# Mutating an antibody Fv against a four helix bundle protein

The target is a four helix bundle protein from Bacteroidota: MRNYRNYDVWEKAHKLVLFVYREILICFPAAEQRDLMSQMKRAAYSVPLNFVEGCGRNTDKDFAHFLDNSFGSLQELEYTGLLAHDLEYIGNEKYQRLGLIIDEVKAKLINLIKAIRKQ

The starting Fv, with its heavy and light chains each numbered sequentially, is: VH: QVQLVQSGAEVKKPGASVKVSCKGSGYTFTSYYLHWVRQAPGQRLEWIGEISPRRGMPKYNQKFKGRVTLTVDISASTAYMELSSLRSEDTAVYYCARLLRNPKGLAFDIWGQGTLVTVSS VL: DVVMTQSPLSLPVTPGEPASISCRSSQSLDSEYIYILLNWYLQKPGQSPQLLIYGVSNRASGVPDRFSGSGSGTDFTLKISRVEAEDVGVYYCMQMQHQPPTFGQGTKVEIK

Here is the predicted structure of the unmutated complex.
């Protein structure tokens, strides 16, 4: 079993969730609270949550499977961010900053998945 | 090759307007924000504004608000900057630049060749 | 607006020698969430600016490893380990951390 606090990718994913809650979700209209905003919240916190669950698994195969789920949640966050921007809920600067943070977490997560599956 | 090609030099009188074009080629035009920057003689570079080709959502430096208009024509892969109520202080080289996003930052990776706009009476 | 201040404004160099350019911001460019968005551009004589360094220290594609960047907070440095004749031009720092994006005054590097 692994300590998730030892992973830079977890720390960056946690900061991604904080950025989404503090800077992105405040831009949504009330009408989206149960719709797009809810989907974005779930995608955001599922990134580190799947990572943390994977860290509790006994095998590298199970760990890598949860890392795949974490990556999938990150892609959902990316899409909901794109949609929020195209609907003019978030402006250019916030969308670009969201993209920078997502790209960093993606890169770290991909590298970790490759390392685990290499053996 | 990835490039931005701008319209030619312009000479204008005070009070007129100018419209500079910037045509992108060699890449997916709608995937990158476009920015406009100017450089007056002997002066630092100055940011004018940005536009998303996908949404056409312009954002302007407050210094130019009310005088600058940024637009795009997606079918022509061309962005436009129009500056109105020209003054002699607007004499500058005007650049368009593509914003590159990668995991380590944001930067203008491709610049147009520049368009000299001269405002004189 | 964030004011970017470069020093020196003029930097005559001998080929093969090192050069160093300072850039200071009026506000911290540090961020809890993202990399510091400080970039360096070179404008060679008669040309448009070209990207050298992004995110403080990352070389753009095709930029030689004699160029390096460093810094944090309000203080940033571009170094050229061995200046070559092709390195002449005006160097600009630029921040995108705060709106609006702003540039330094430029540092003219020339062969003496």
């Amino acid at each position: 079993m692994r300590n998730y606090r030892n992973y830079d990718v977890w720390e960056k994913a946690h900061k991604l969730v904080l950025f989404v809650y503090r800077e992105i979700l405040i831009c949504f209209p009330a009408a989206e609270q149960r719709d797009l905003m809810s989907q974005m919240k779930r995608a955001a916190y599922s990134v580190p949550l799947n990572f943390v669950e994977g860290c509790g698994r006994n095998t590298d195969k199970d760990f890598a499977h949860f890392l795949d789920n974490s990556f999938g949640s990150l892609q959902e966050l990316e899409y909901t961010g794109l949609l929020a921007h195209d609907l003019e809920y978030i402006g250019n600067e916030k969308y670009q900053r969201l993209g920078l943070i997502i790209d960093e977490v993606k890169a770290k997560l991909i590298n970790l998945i490759k390392a685990i599956r290499k053996q | 090759q990835v490039q931005l090609v701008q319209s030619g030099a312009e000479v204008k009188k005070p009070g007129a307007s100018v419209k500079v074009s910037c045509k992108g080629s060699g890449y997916t035009f709608t995937s990158y924000y476009l920015h406009w920057v100017r450089q007056a003689p002997g002066q630092r570079l100055e940011w004018i504004g940005e536009i998303s080709p996908r949404r056409g959502m312009p954002k302007y430096n407050q210094k130019f608000k009310g005088r600058v208009t940024l637009t795009v024509d997606i079918s022509a892969s061309t962005a436009y900057m129009e500056l109105s109520s020209l003054r002699s202080e607007d004499t500058a080289v005007y650049y368009c630049a593509r914003l590159l996003r990668n995991p380590k930052g944001l930067a203008f990776d491709i610049w147009g060749q520049g368009t000299l706009v001269t405002v004189s009476s | 607006d964030v004011v970017m201040t470069q020093s020196p404004l003029s930097l005559p160099v001998t080929p093969g020698e090192p050069a160093s350019i300072s850039c200071r911001s009026s506000q911290s460019l540090d961020s809890e969430y993202i990399y510091i968005l400080l970039n360096w551009y070179l404008q060679k004589p008669g040309q448009s600016p070209q990207l050298l360094i992004y995110g403080v220290s990352n070389r753009a594609s095709g930029v030689p490893d004699r160029f390096s960047g460093s810094g944090s907070g309000t203080d940033f440095t571009l170094k050229i380990s061995r200046v070559e004749a092709e390195d002449v031009g005006v160097y600009y720092c630029m921040q995108m951390q705060h709106q609006p994006p702003t540039f330094g005054q430029g540092t003219k590097v020339e062969i003496k």

Every structure and binding outcome here comes from a computer model, and none has been measured.

## Round 1: heavy M57R

We begin in CDR-H2 with heavy M57R, which is predicted to be tolerated. Methionine rests against target H85 and E88. Arginine keeps the E88 contact and hydrogen-bonds to the target backbone at H85 and I90. Trading packing for polar contacts seems to come out even, so we keep methionine.

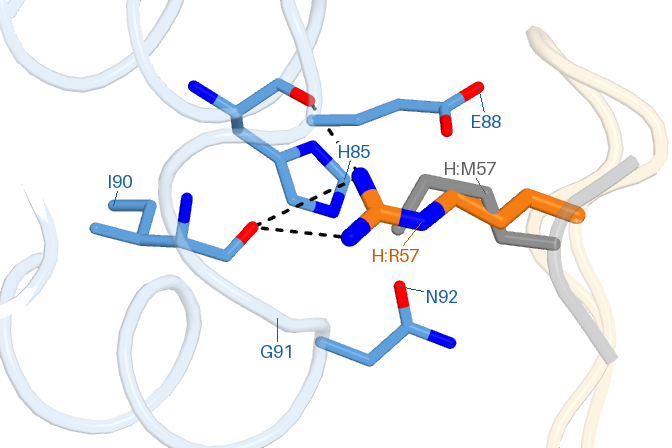
Heavy M57R, with the old side chain in gray, the new one in orange, and target residues including H85, E88 and I90 in blue. Each close-up shows one of several predicted models, with close polar atoms joined by dashes; some don't hold up in repeat predictions, and the text doesn't count them.

## Round 2: heavy R101Y

Heavy R101Y, in CDR-H3, brings a large predicted loss. Arginine lies along target G99 and L100 and forms a salt bridge with target D103. With tyrosine, the model cannot place the antibody reliably. A neutral ring cannot supply that charge pair, which may be the reason. Arginine stays.

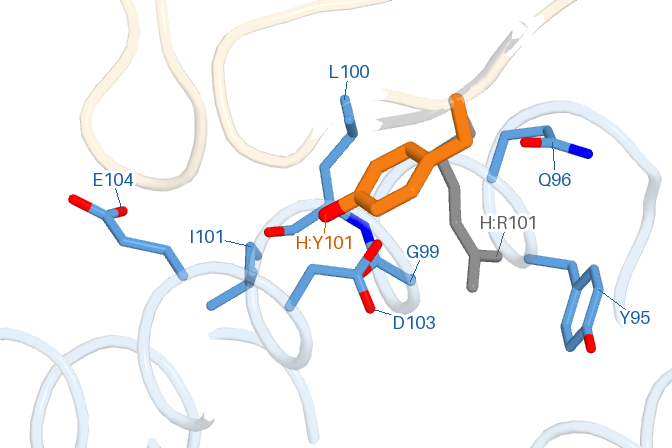
Heavy R101Y laid onto the earlier design's pose, near target G99, L100 and D103.

## Round 3: heavy P103K

Further along the loop, heavy P103K leaves predicted binding about the same. Proline touches target D103. You might expect lysine to pair with that acid, but it finds no lasting partner on the target. We retain proline.

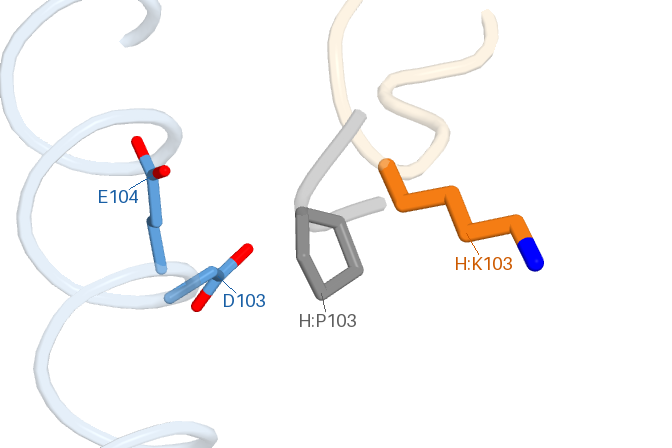
Heavy P103K beside target D103 and E104.

## Round 4: light E32W

Now we cross to CDR-L1, where light E32W is predicted to be advantageous. Glutamate forms a salt bridge with target R22, whereas tryptophan spreads over target L18, F19 and R22. Next door, light Y33 lets go of target L18 and R22 and hydrogen-bonds to target R97. Covering this partly hydrophobic patch plausibly repays the lost charge pair. We carry tryptophan forward.

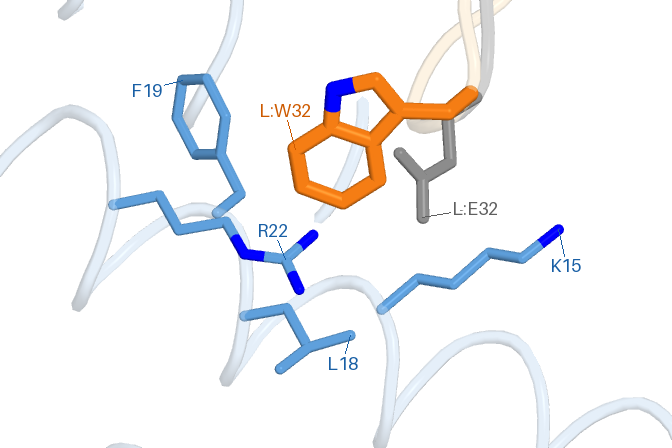
Light E32W with target K15, L18, F19 and R22.

## Round 5: light I34G

With light I34G, in the same loop, predicted binding is stronger. Isoleucine sits against target R97 and I101, while glycine makes no consistent contact. So look at its neighbor: light Y35 gives up its packing against target E104, settles onto target L100 and I101, and hydrogen-bonds to the L100 backbone. Glycine may provide the room or flexibility for that move. This becomes the best design so far.

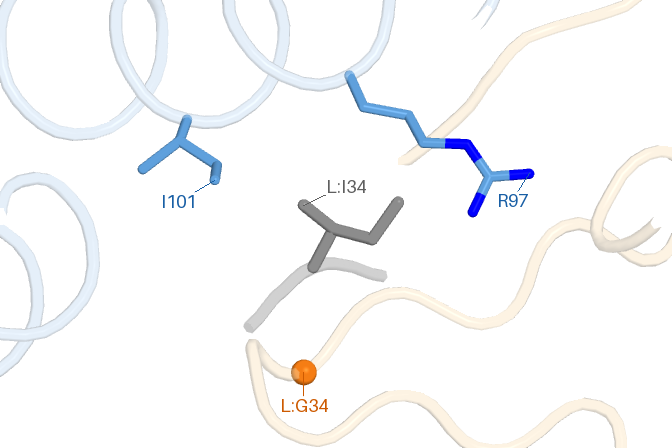
Light I34G near target R97 and I101.

## Round 6: heavy R55T

Back in CDR-H2, heavy R55T gives a predicted gain. Both arginine and threonine lean on target D86, so the contacts do not explain the difference. A shorter side chain may cost less to hold still, but that is conjecture. Threonine joins the design.

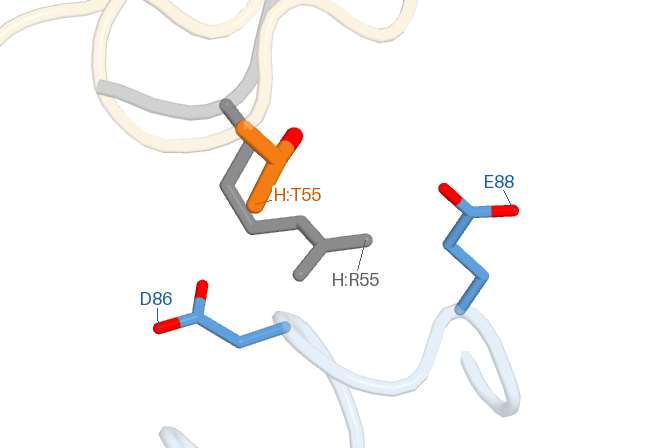
Heavy R55T beside target D86 and E88.

## Round 7: heavy Y33D

Heavy Y33D, in CDR-H1, is predicted to make little difference. Tyrosine hydrogen-bonds to target H85 and lies against H85 and N92; aspartate bonds to target Q96 instead. Around it, heavy R54 reaches target L82, heavy R101 presses against target Q96, and heavy M57 gains a backbone hydrogen bond to target N92, while heavy E50 loses its hold on N92. These exchanges appear to cancel, and we keep tyrosine.

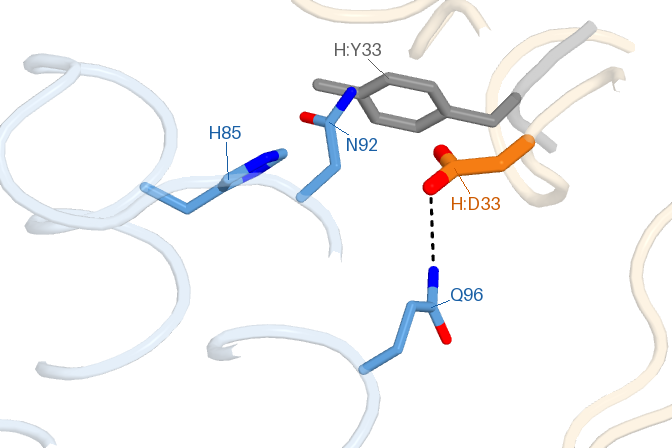
Heavy Y33D with target H85, N92 and Q96.

## Round 8: heavy G105F

In CDR-H3, heavy G105F is predicted to be severely damaging. Glycine only grazes target L100, and the phenylalanine variant yields no trustworthy arrangement of the complex. Perhaps the ring does not fit, or perhaps the loop needs a backbone shape that glycine adopts easily. Glycine remains.

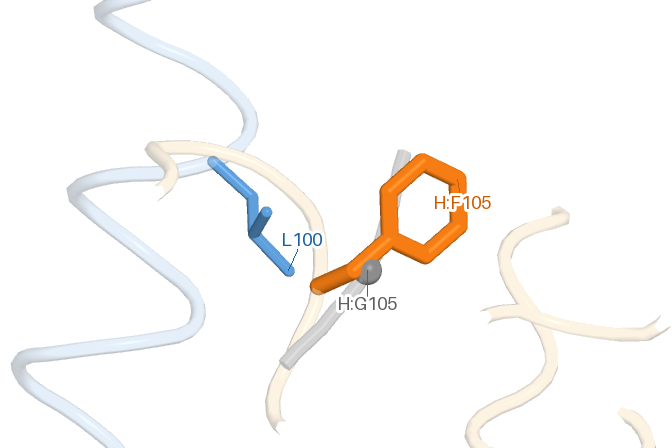
Heavy G105F laid onto the earlier design's pose, next to target L100.

## Round 9: heavy L99I

Predicted binding is weaker with heavy L99I, near the start of CDR-H3. Leucine fits against target Q96, which isoleucine hardly reaches. Heavy Y33 and M57 pick up some packing, but polar links disappear: heavy E50 to target N92, heavy R54 to target D86, and heavy R101 to target Q96. Branching closer to the backbone may unsettle the surrounding loops. We stay with leucine.

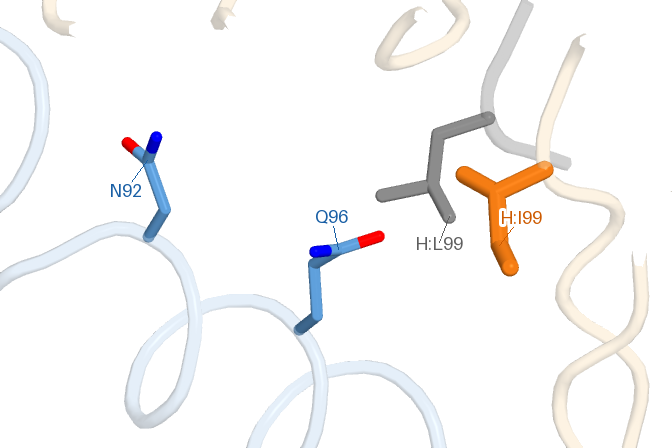
Heavy L99I near target N92 and Q96.

## Round 10: heavy R101L

Heavy R101L, also in CDR-H3, makes predicted binding far weaker. In the best design so far, arginine hydrogen-bonds to target Q96 as well as contacting G99, L100 and D103. Leucine holds none of these steadily. The antibody shifts, heavy Y33 loses its packing against target H85, and heavy E50 parts from target N92. As with tyrosine, the likely deficit is arginine's reach and charge, so we keep arginine.

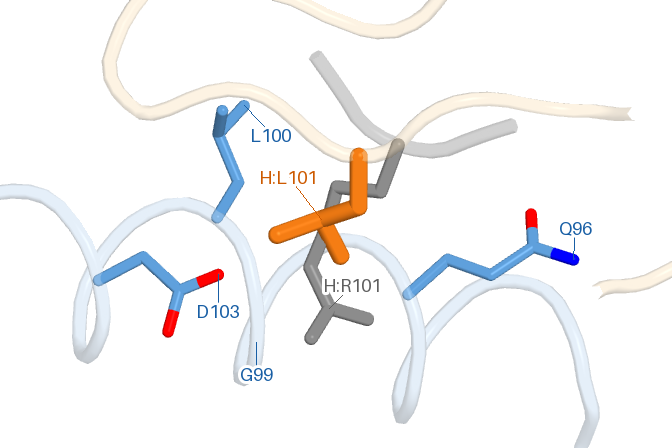
Heavy R101L with target Q96, G99, L100 and D103.

## Round 11: heavy Y33F, heavy R101G and light Y33F

Together, heavy Y33F, heavy R101G and light Y33F produce a large predicted loss. Beforehand, heavy Y33 hydrogen-bonds to target H85, and light Y33 bonds to target R97 while nestling among F19, R97 and I101. Phenylalanine lacks tyrosine's hydroxyl, and glycine removes the side chain that pairs with target D103. The resulting pose is too uncertain to read. Earlier rounds make heavy R101G the natural suspect, but we cannot separate the mutations here. None is kept.

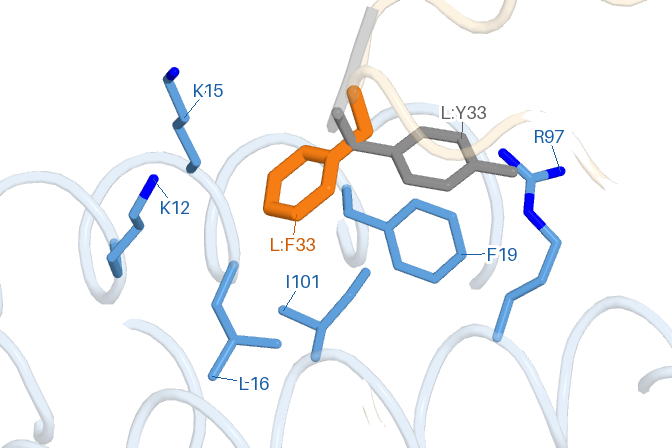
Light Y33F among target residues including F19, R97 and I101.

## Round 12: heavy Y33D, heavy P103S and light W32E

The combination of heavy Y33D, heavy P103S and light W32E is predicted to be advantageous. Heavy D33 again exchanges target H85 and N92 for a hydrogen bond to Q96. As before, heavy R54 reaches target L82, and heavy M57 takes over from heavy E50 at target N92. Heavy P103 has no stable contact by now, whereas serine touches target D103 and E104.

Light W32 covers target L18, F19 and R22 and hydrogen-bonds to E23. Returning to glutamate swaps these contacts for the R22 salt bridge, and light Y33 loses its hydrogen bond to target R97.

Notice that heavy Y33D alone is neutral, and that tryptophan outranks glutamate in round 4. Serine may contribute, or the mutations may depend on one another; we cannot credit any single one. All three go forward.

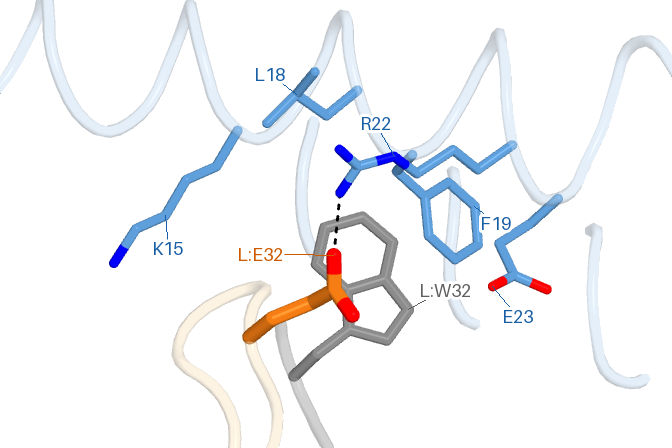
Light W32E with target residues including L18, F19, R22 and E23.

## Round 13: heavy K104V

Heavy K104V, in CDR-H3, is predicted to be tolerated. Lysine and valine each just brush target L100, suggesting that this positive charge does little at the interface. The best design so far is unchanged.

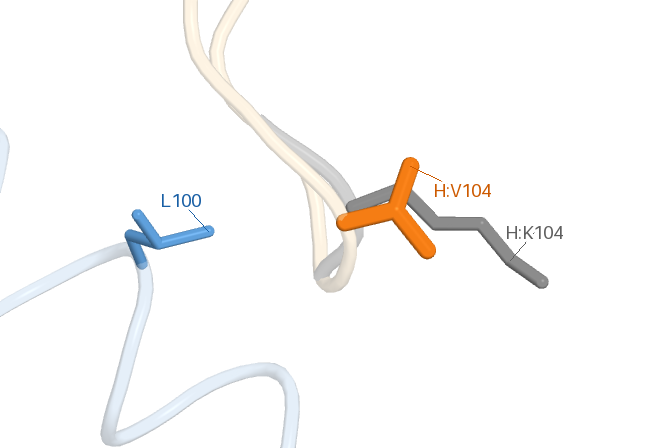
Heavy K104V near target L100.

## Round 14: heavy K104L

At the same position, heavy K104L brings no clear predicted gain or loss. Leucine, like lysine, only skims target L100, so a hydrophobic side chain apparently finds little to bury here. Lysine stays.

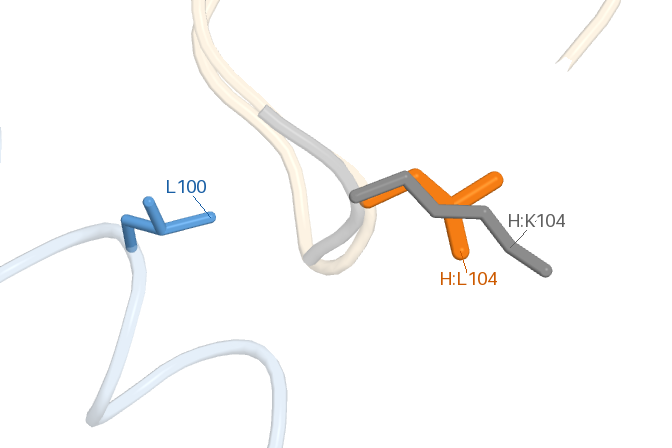
Heavy K104L near target L100.

## The design with heavy Y33D, R55T and P103S and light I34G

The best design overall comes from round 12. Its interface is modelled with confidence, and its predicted binding is far stronger than that of the start.

Here is its sequence: VH: QVQLVQSGAEVKKPGASVKVSCKGSGYTFTSYDLHWVRQAPGQRLEWIGEISPRTGMPKYNQKFKGRVTLTVDISASTAYMELSSLRSEDTAVYYCARLLRNSKGLAFDIWGQGTLVTVSS VL: DVVMTQSPLSLPVTPGEPASISCRSSQSLDSEYGYILLNWYLQKPGQSPQLLIYGVSNRASGVPDRFSGSGSGTDFTLKISRVEAEDVGVYYCMQMQHQPPTFGQGTKVEIK

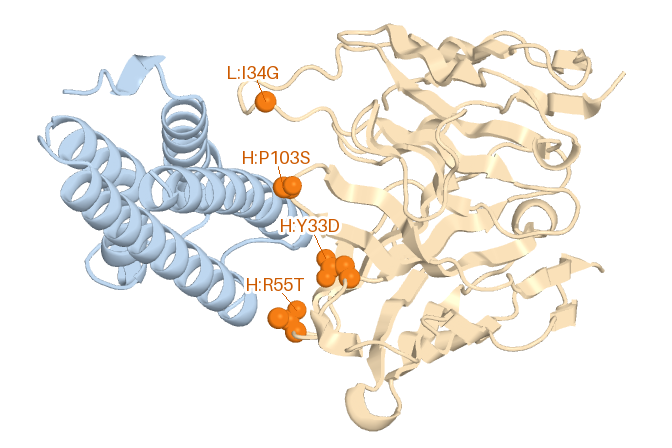
The whole final complex, with the target in pale blue, the binder in pale orange, and side chains that differ from the start as orange spheres.

## What this target wants from a binder

Above all, the predictions favor arginine at heavy 101, stretching across target Q96, G99 and L100 to pair with D103. Nearby, they prefer leucine to isoleucine at heavy 99 and glycine to phenylalanine at heavy 105. Around target H85 and D86, they favor threonine at heavy 55, beside a salt bridge from heavy R54.

On the light chain, they favor glycine at 34, with light Y35 lying over target R97, L100 and I101. Light 32 depends on context: tryptophan is preferred as a single mutation, yet the best design uses glutamate together with heavy D33 and S103.

Heavy 57 and 104 accept the replacements tried without predicted benefit. What the predictions warn against is replacing heavy R101, putting a bulky ring at heavy 105, or moving the branch at heavy 99 closer to the backbone.